Researcher: The target is a PadR family transcriptional regulator from Bradyrhizobium sp. Leo170: MDQIGQLEQMVMLAIQRLHPSAYGISLQKELKVRTGREYSVGTIYAVLDKIERKGFVKPKQGEATPERGGRAKIYFNLTAQGQAALQASLSAIDNLRANTRFAPVMS

The starting design is an 89-residue minibinder: SSLEKELTRFKKDLMYGDYEEEDYEEPPYEAFKKKRRKYKRFIRKEFGKKSPKVAKALVDALENGDFDGNSNGEADKLLKKLLKIAAKA

Structure prediction before any mutation:
């Protein structure tokens, strides 16, 4: 099973968290808020290009908004294949955490 | 030289993406992808025969997103090698 790199996982999770409003700047802000790390929009686009080529995300041109002079944004959504790949990757980690004395137990 | 100028622009445009004005515009995702493809072709064309190992490694790093989530350091090192090779040409 192909592994998803750490930054790819974070970007895919950020897409899921921001759905349906994930775009370059919102992804940048979300990653900074959640991880404390600043990534350039160019770095985020490189990761998006990679996971798009894997079939994990699909770009969609949204409608222009009057807020910023009318330029339409490109939004990103996980495909069904992307959701499955992300879940498989996270489930492997969750299985290891659940089998350790240090796994979070909230329920 | 013209070749060094192109490689420096490539580094700026692709590896850092740091000139975008946050308050006004985002880089178009499609334009970014076109630039990335353009520079991969440029690297293959200009260095594919003269420095095939370095050229292949850089193209592979770009294609595989070998930023590995940590840094652009590997791609930056490879680009610096190509600039040195171009200066000798």
């Amino acid at each position: 099973m192909d592994q998803i790199g750490q930054l790819e996982q974070m970007v895919m999770l950020a897409i899921q968290r921001l759905h349906p409003s994930a775009y370059g700047i919102s992804l940048q802000k979300e990653l900074k808020v959640r991880t404390g790390r600043e990534y350039s929009v160019g770095t985020i686009y490189a990761v998006l290009d990679k996971i798009e080529r894997k079939g994990f995300v699909k770009p969609k041109q949204g409608e222009a908004t009057p807020e910023r002079g009318g330029r339409a944004k490109i939004y990103f959504n996980l495909t069904a294949q992307g959701q499955a790949a992300l879940q498989a990757s996270l489930s492997a980690i969750d299985n290891l955490r659940a089998n350790t004395r240090f796994a979070p137990v909230m329920s | 030289s013209s070749l060094e100028k192109e490689l420096t622009r490539f580094k700026k445009d692709l590896m850092y993406g740091d000139y975008e004005e946050e308050d006004y515009e985002e880089p178009p995702y499609e334009a970014f992808k076109k630039k990335r493809r353009k520079y991969k072709r440029f690297i293959r064309k200009e260095f594919g025969k003269k420095s095939p190992k370095v050229a292949k490694a850089l193209v592979d790093a770009l294609e595989n997103g070998d930023f590995d989530g940590n840094s652009n350091g590997e791609a930056d090192k490879l680009l610096k090698k190509l600039l040195k090779i171009a200066a000798k040409a």

Where do they meet?

Modeller: Binder Tyr29 and Phe32, on helix 2, lie against the target helix carrying Tyr45. Binder Lys33 and Arg36 pair with target Glu52 and Asp49, and the preceding binder loop reaches target Ile25 and Arg71. All structures and binding changes here come from computation, not experiment.

Researcher: The first candidate has glycine in place of Glu26, alanine in place of Arg36 and phenylalanine in place of Gly65. Glu26 rests on target Tyr23 and Ile25, Arg36 has its salt bridge, and Gly65 has no steady contact. Is this affinity-enhancing, affinity-reducing or neutral?

Modeller: Strongly affinity-reducing in the prediction, with no reliable pose. Losing those contacts may unsettle the starting arrangement, though no single substitution can be blamed.

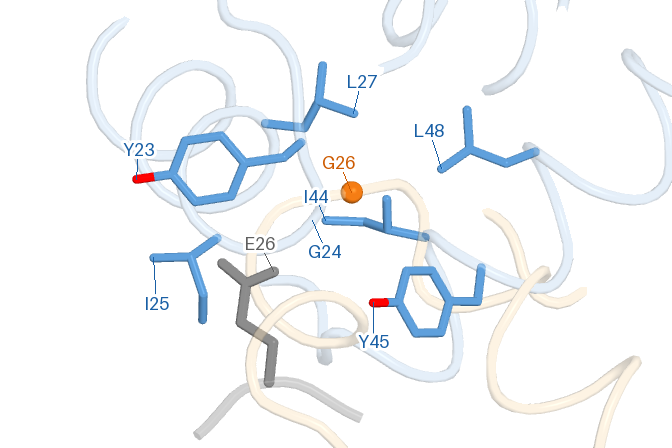
Glycine in place of Glu26, overlaid on the earlier pose near target Tyr23 and Ile25, with the old residue gray, the new orange and the target blue. These views use one predicted model apiece and draw its polar contacts as dashes; the text follows the consensus of the predictions, so the two can differ.

Researcher: Take arginine in place of Tyr16, aspartate in place of Glu26, isoleucine in place of Leu62 and leucine in place of Glu63. Besides Glu26, only Glu63 reaches the target, grazing its Arg53. Does this strengthen binding?

Modeller: No, predicted binding gets weaker. The binder's placement becomes uncertain, so contacts cannot explain why.

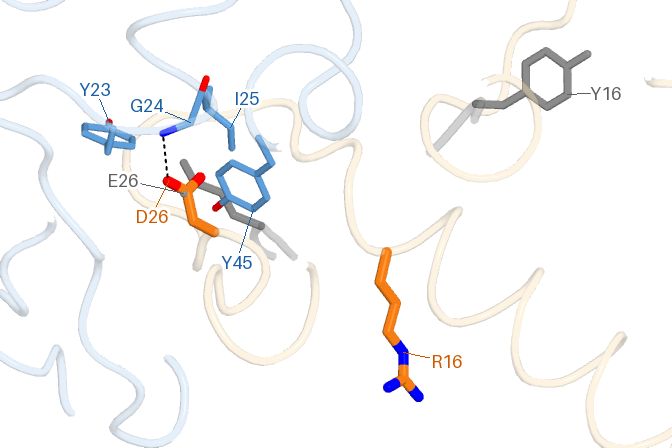
Aspartate in place of Glu26 and arginine in place of Tyr16, with target Tyr23, Ile25 and Tyr45.

Researcher: Next come methionine in place of Tyr24, proline in place of Tyr29 and leucine in place of Gly65. Only Tyr29 holds the target, including its Tyr45, Leu48, Glu52 and Phe76. Is that bad news?

Modeller: Yes, very bad news for predicted binding, and no clear pose emerges. Proline probably fails to replace the ring's packing and the hydroxyl's hydrogen bonding.

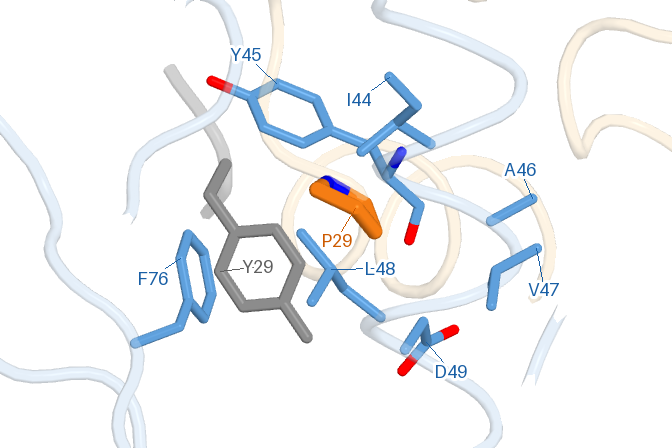
Proline in place of Tyr29, overlaid on the earlier pose near target Tyr45, Leu48 and Phe76.

Researcher: Consider tryptophan in place of Tyr16, glutamate in place of Pro27 and lysine in place of Tyr29. Pro27, like Tyr29, lies against target Tyr45. Does the binder stick better?

Modeller: No, modelled binding is far worse, without a dependable pose. Charged side chains likely suit this largely hydrophobic patch poorly.

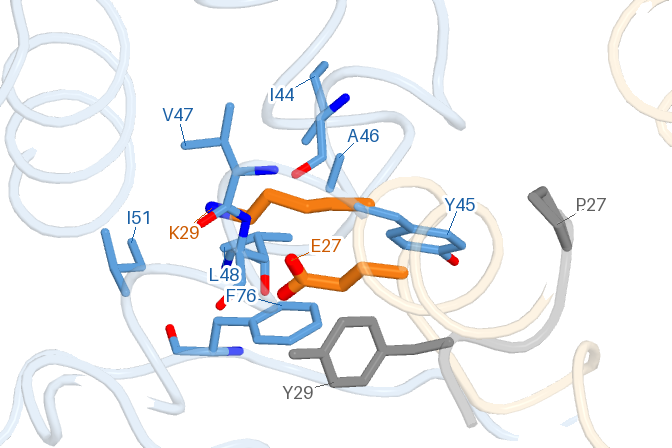
Lysine in place of Tyr29 and glutamate in place of Pro27, overlaid on the earlier pose near target Tyr45 and Phe76.

Researcher: Now take lysine in place of each of Glu21, Arg36 and Pro52, with tyrosine in place of Asp68. Only Arg36 has a steady partner, target Asp49. Does this strengthen or weaken the complex?

Modeller: It is predicted to strengthen it, and becomes the current lead. Lys36 keeps the salt bridge, while the other three make no steady contact. The pose shifts, bringing binder Met15, Tyr16 and Tyr19 onto target Gly42, Ser40 and Tyr45. That broader footprint may explain the gain.

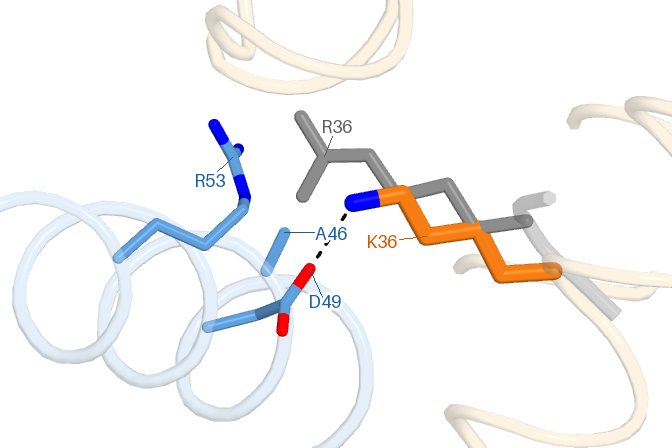
Lysine in place of Arg36, with target Ala46, Asp49 and Arg53.

Researcher: Any binding benefit from leucine in place of Phe47, a helix 2 residue off the interface?

Modeller: Yes, a predicted benefit, so it is carried forward. Leucine has no target partner either, leaving the gain unexplained by contacts.

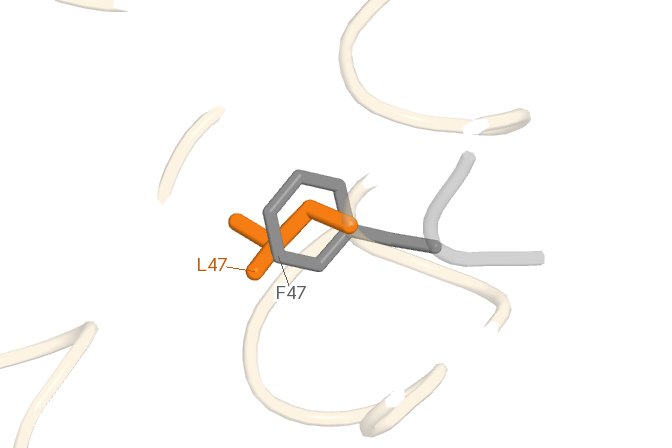
Leucine in place of Phe47, with no target residue nearby.

Researcher: How would you classify arginine in place of Glu30, which sits on helix 2 without a steady contact?

Modeller: Neutral for predicted affinity, so the current lead stays. Arginine hydrogen-bonds to target Gln61, but perhaps gains little over bonding with water.

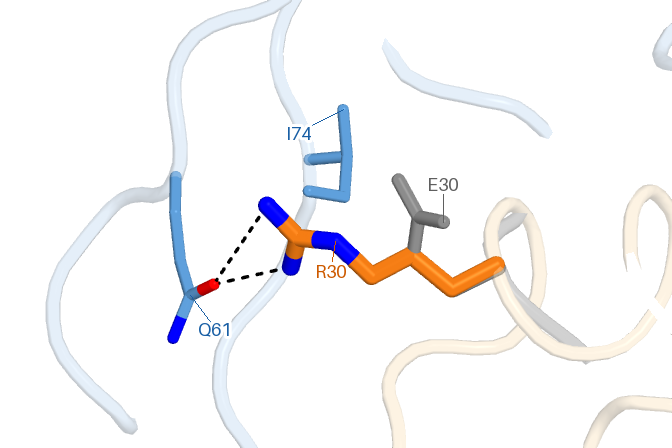
Arginine in place of Glu30, with target Gln61 and Ile74.

Researcher: Take glycine in place of Glu20, lysine in place of Glu26 and alanine in place of Tyr68, all in loops. In the current lead, Glu20 meets target Ile25, Tyr45 and Arg68, Glu26's backbone bonds to target Arg71, and Tyr68 covers target Thr43, Ala46 and Val47. Does binding strengthen?

Modeller: No, it is expected to weaken. In a shifted pose, Gly20 only brushes target Ile25, Lys26 has no partner and Ala68 retains just target Thr43. Lost packing and Glu20's lost salt bridge are plausible causes.

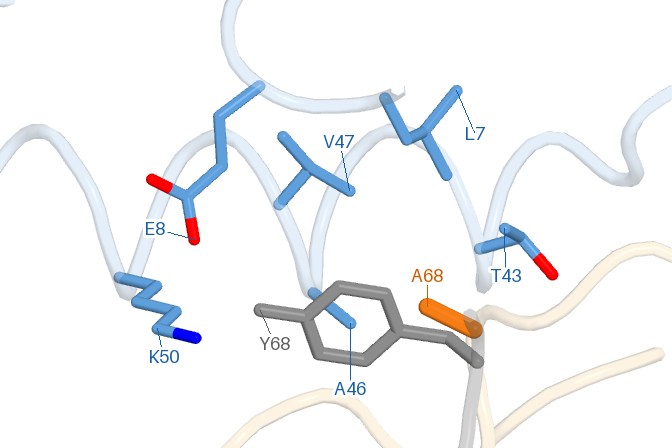
Alanine in place of Tyr68, with target Thr43, Ala46 and Val47.

Researcher: Is leucine in place of Glu22, a loop residue skimming target Arg68 and Gly69, bad news?

Modeller: Yes, the prediction is weaker binding. Leucine makes similarly faint contact, with target Arg68 and Arg71, so the cause is unclear.

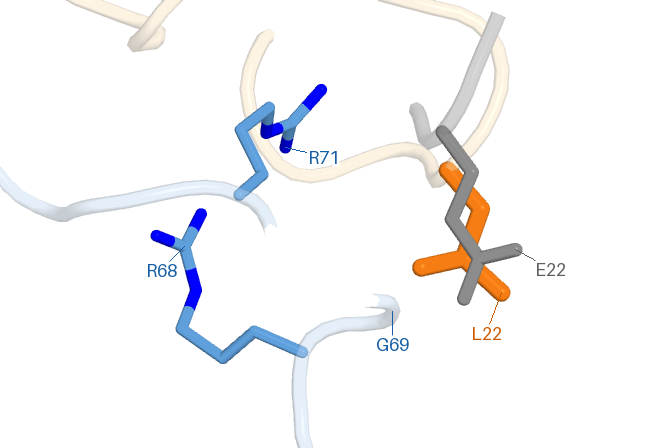
Leucine in place of Glu22, with target Arg68, Gly69 and Arg71.

Researcher: Consider lysine in place of Glu4, glutamate in place of Tyr24, leucine in place of Lys36 and aspartate in place of Tyr68. Glu4 has no partner, Tyr24 grazes target Arg71, and Lys36 and Tyr68 sit as before. Does this stick better?

Modeller: No, computed binding is worse. Glu24 engages target Arg71, but Leu36 cannot pair with target Asp49, and Asp68 leaves the tyrosine's patch for target Tyr39. Binder Glu20 and Glu63 also lose salt bridges. The losses probably outweigh the gains.

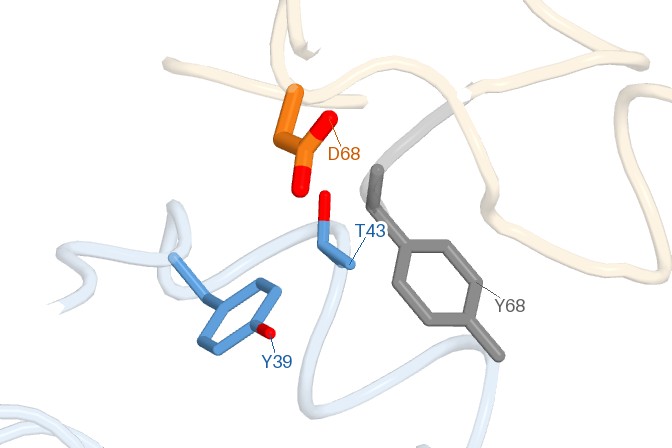
Aspartate in place of Tyr68 near target Tyr39 and Thr43, with the old binder overlaid on the new pose.

Researcher: Next are phenylalanine in place of Lys11, glycine in place of Glu26 and arginine in place of Glu30. Only Glu26 has a steady contact, with target Arg71. Is the complex stronger or weaker?

Modeller: Stronger in the model, and all three join the current lead. Arg30 bonds to target Gln61, Gly26 brushes target Arg71, and Phe11 has no partner. Binder Met15, Pro27 and Pro28 gain packing. Glycine may let the loop settle in this pose, despite appearing in a much poorer candidate earlier. Arg30 alone is neutral, so the gain seems to need at least one companion.

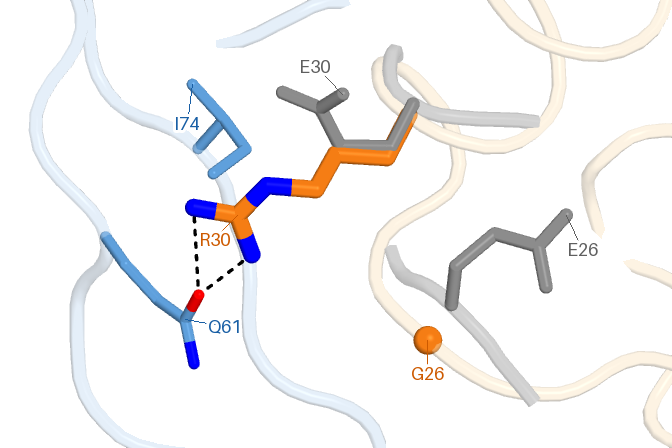
Arginine in place of Glu30 and glycine in place of Glu26, with target Gln61 and Ile74.

Researcher: Take glutamine in place of Leu14, arginine in place of both Lys33 and Phe67, and serine in place of Ala75. Lys33 pairs with target Asp49 and Glu52, Phe67 covers target Leu7, Thr43, Ala46 and Val47, and the others make glancing contact. Any benefit?

Modeller: None. It is a large predicted liability, with no trustworthy pose. Putting a charge on Phe67's hydrophobic patch is a likely cause, though it is not isolated.

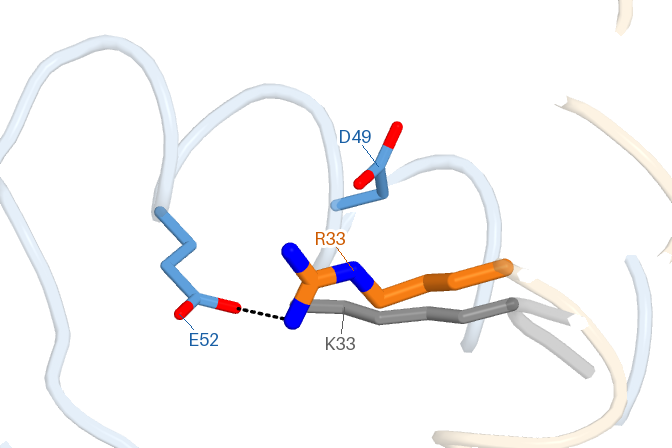
Arginine in place of Lys33, with target Asp49 and Glu52.

Researcher: Classify phenylalanine in place of the binder's Tyr39, on helix 2 with no lasting target contact.

Modeller: Affinity-reducing, as modelled. Phe39 also stays off the target, but the pose shifts and binder Met15 and Pro27 lose packing while other contacts form. The hydroxyl may help maintain the binder's shape.

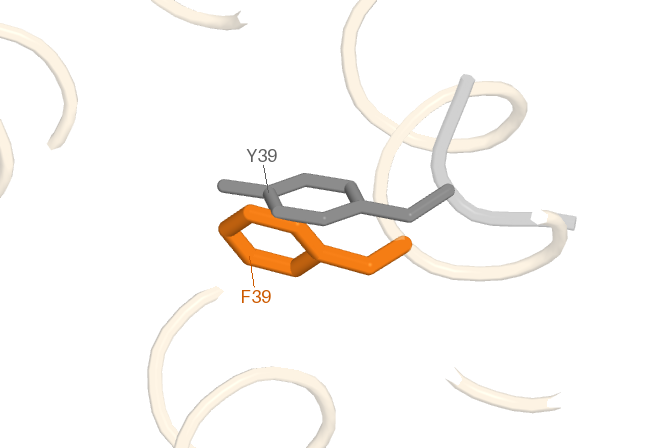
Phenylalanine in place of Tyr39, with no target residue nearby.

Researcher: Now consider leucine in place of Glu22 and arginine in place of both Glu25 and Ala75, all in loops. Glu22 grazes target Arg71, Ala75 grazes target Thr43, and Glu25 now has no partner. Does this strengthen binding?

Modeller: Yes, predicted binding strengthens, making this the current lead. None of the new residues holds the target steadily. Binder Asp66 loses a repulsion with target Glu8 but also a salt bridge with target Lys50, so contacts offer no clear explanation. Leu22 alone is unfavorable earlier, which suggests the arginines or the changed background matter.

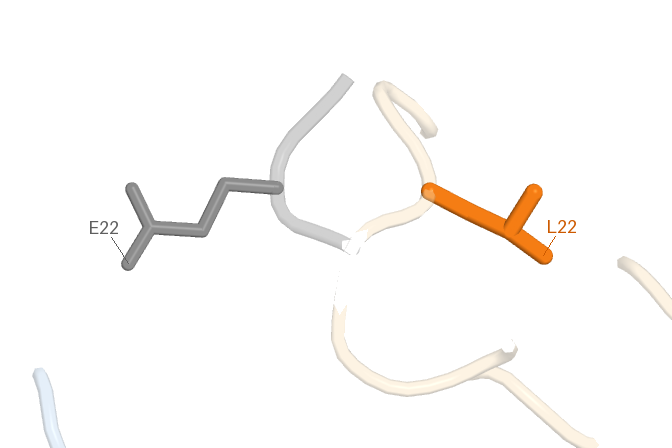
Leucine in place of Glu22, with the old binder overlaid on the new pose and no target residue nearby.

Researcher: Are arginine in place of Lys34, leucine in place of Lys50 and isoleucine in place of Val59 bad news? All are binder helix positions off the interface.

Modeller: Yes, binding is expected to suffer. They remain off the interface, yet binder Asn64 and Gly65 lose hydrogen bonds to target Arg53 and Lys50, suggesting an indirect disturbance.

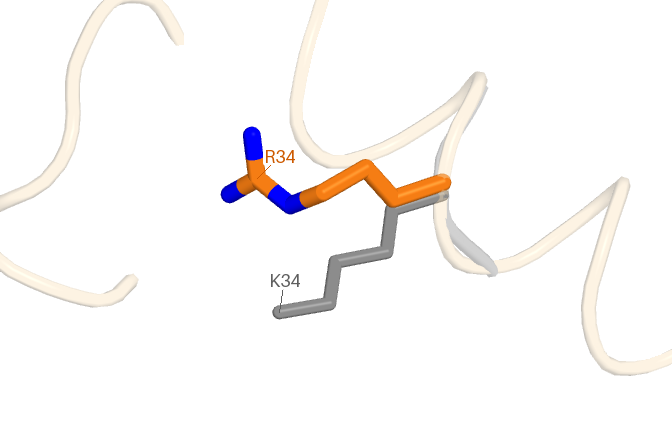
Arginine in place of Lys34, with no target residue nearby.

Researcher: Take asparagine in place of Lys36, tryptophan in place of Tyr68, glutamine in place of Asn70 and isoleucine in place of Ser71. Lys36 pairs with target Asp49, and Tyr68 now nestles among target Gln6, Leu7, Met10 and Arg37. Asn70 brushes target Tyr39, and Ser71 bonds to target Glu38's backbone. Does it stick better?

Modeller: No, predicted binding is far worse, with no settled pose. The missing charge or a crowded loop could be responsible.

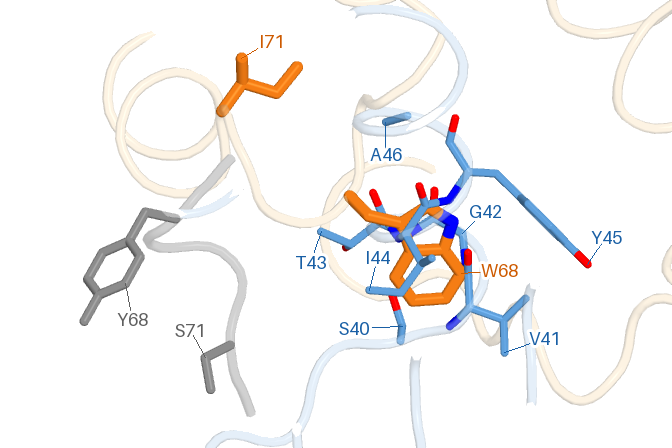
Tryptophan in place of Tyr68 and isoleucine in place of Ser71, overlaid on the earlier pose near target Ser40, Thr43 and Ala46.

Researcher: Consider glutamine in place of Glu63, aspartate in place of Asn64 and tryptophan in place of Tyr68. Both helix 3 residues contact target Arg53, and Tyr68 sits as before. Does the complex strengthen or weaken?

Modeller: It weakens greatly in the prediction, again without a reliable pose. Both tryptophan candidates fare badly, suggesting the ring is too bulky here, but neither isolates it.

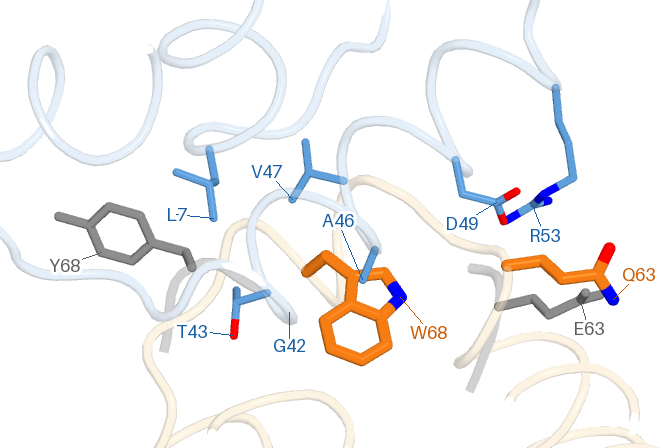
Tryptophan in place of Tyr68 and glutamine in place of Glu63, overlaid on the earlier pose near target Leu7, Asp49 and Arg53.

Researcher: Which design is best overall?

Modeller: The current lead, with a confidently modelled interface and far better predicted binding than the start. It carries Phe11, Lys21, Leu22, Arg25, Gly26, Arg30, Lys36, Leu47, Lys52, Tyr68 and Arg75: SSLEKELTRFFKDLMYGDYEKLDYRGPPYRAFKKKKRKYKRFIRKELGKKSKKVAKALVDALENGDFYGNSNGERDKLLKKLLKIAAKA

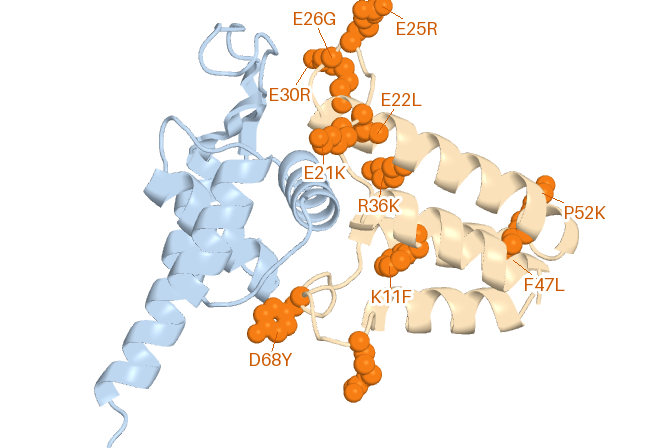
The final complex, with the target pale blue, the binder pale orange and the changed side chains as orange spheres.

Researcher: What does this target want from a binder?

Modeller: The predictions favor aromatic rings at binder positions 19, 29 and 32 around target Tyr45, and lysines at 33 and 36 facing the acidic patch of target Asp49 and Glu52. They also favor binder Phe67 against target Ala46 and Val47, and binder Tyr68 beside target Leu7 and Met10, supported by hydrogen bonds from binder Asn64, Gly65 and Ser71.

They disfavor candidates that remove the ring at binder position 29, 67 or 68, enlarge it to tryptophan at 68, or drop the positive charge at 36, although all that evidence comes from combined substitutions. Positions off the interface matter too: single substitutions favor leucine at binder position 47 and keeping tyrosine at 39.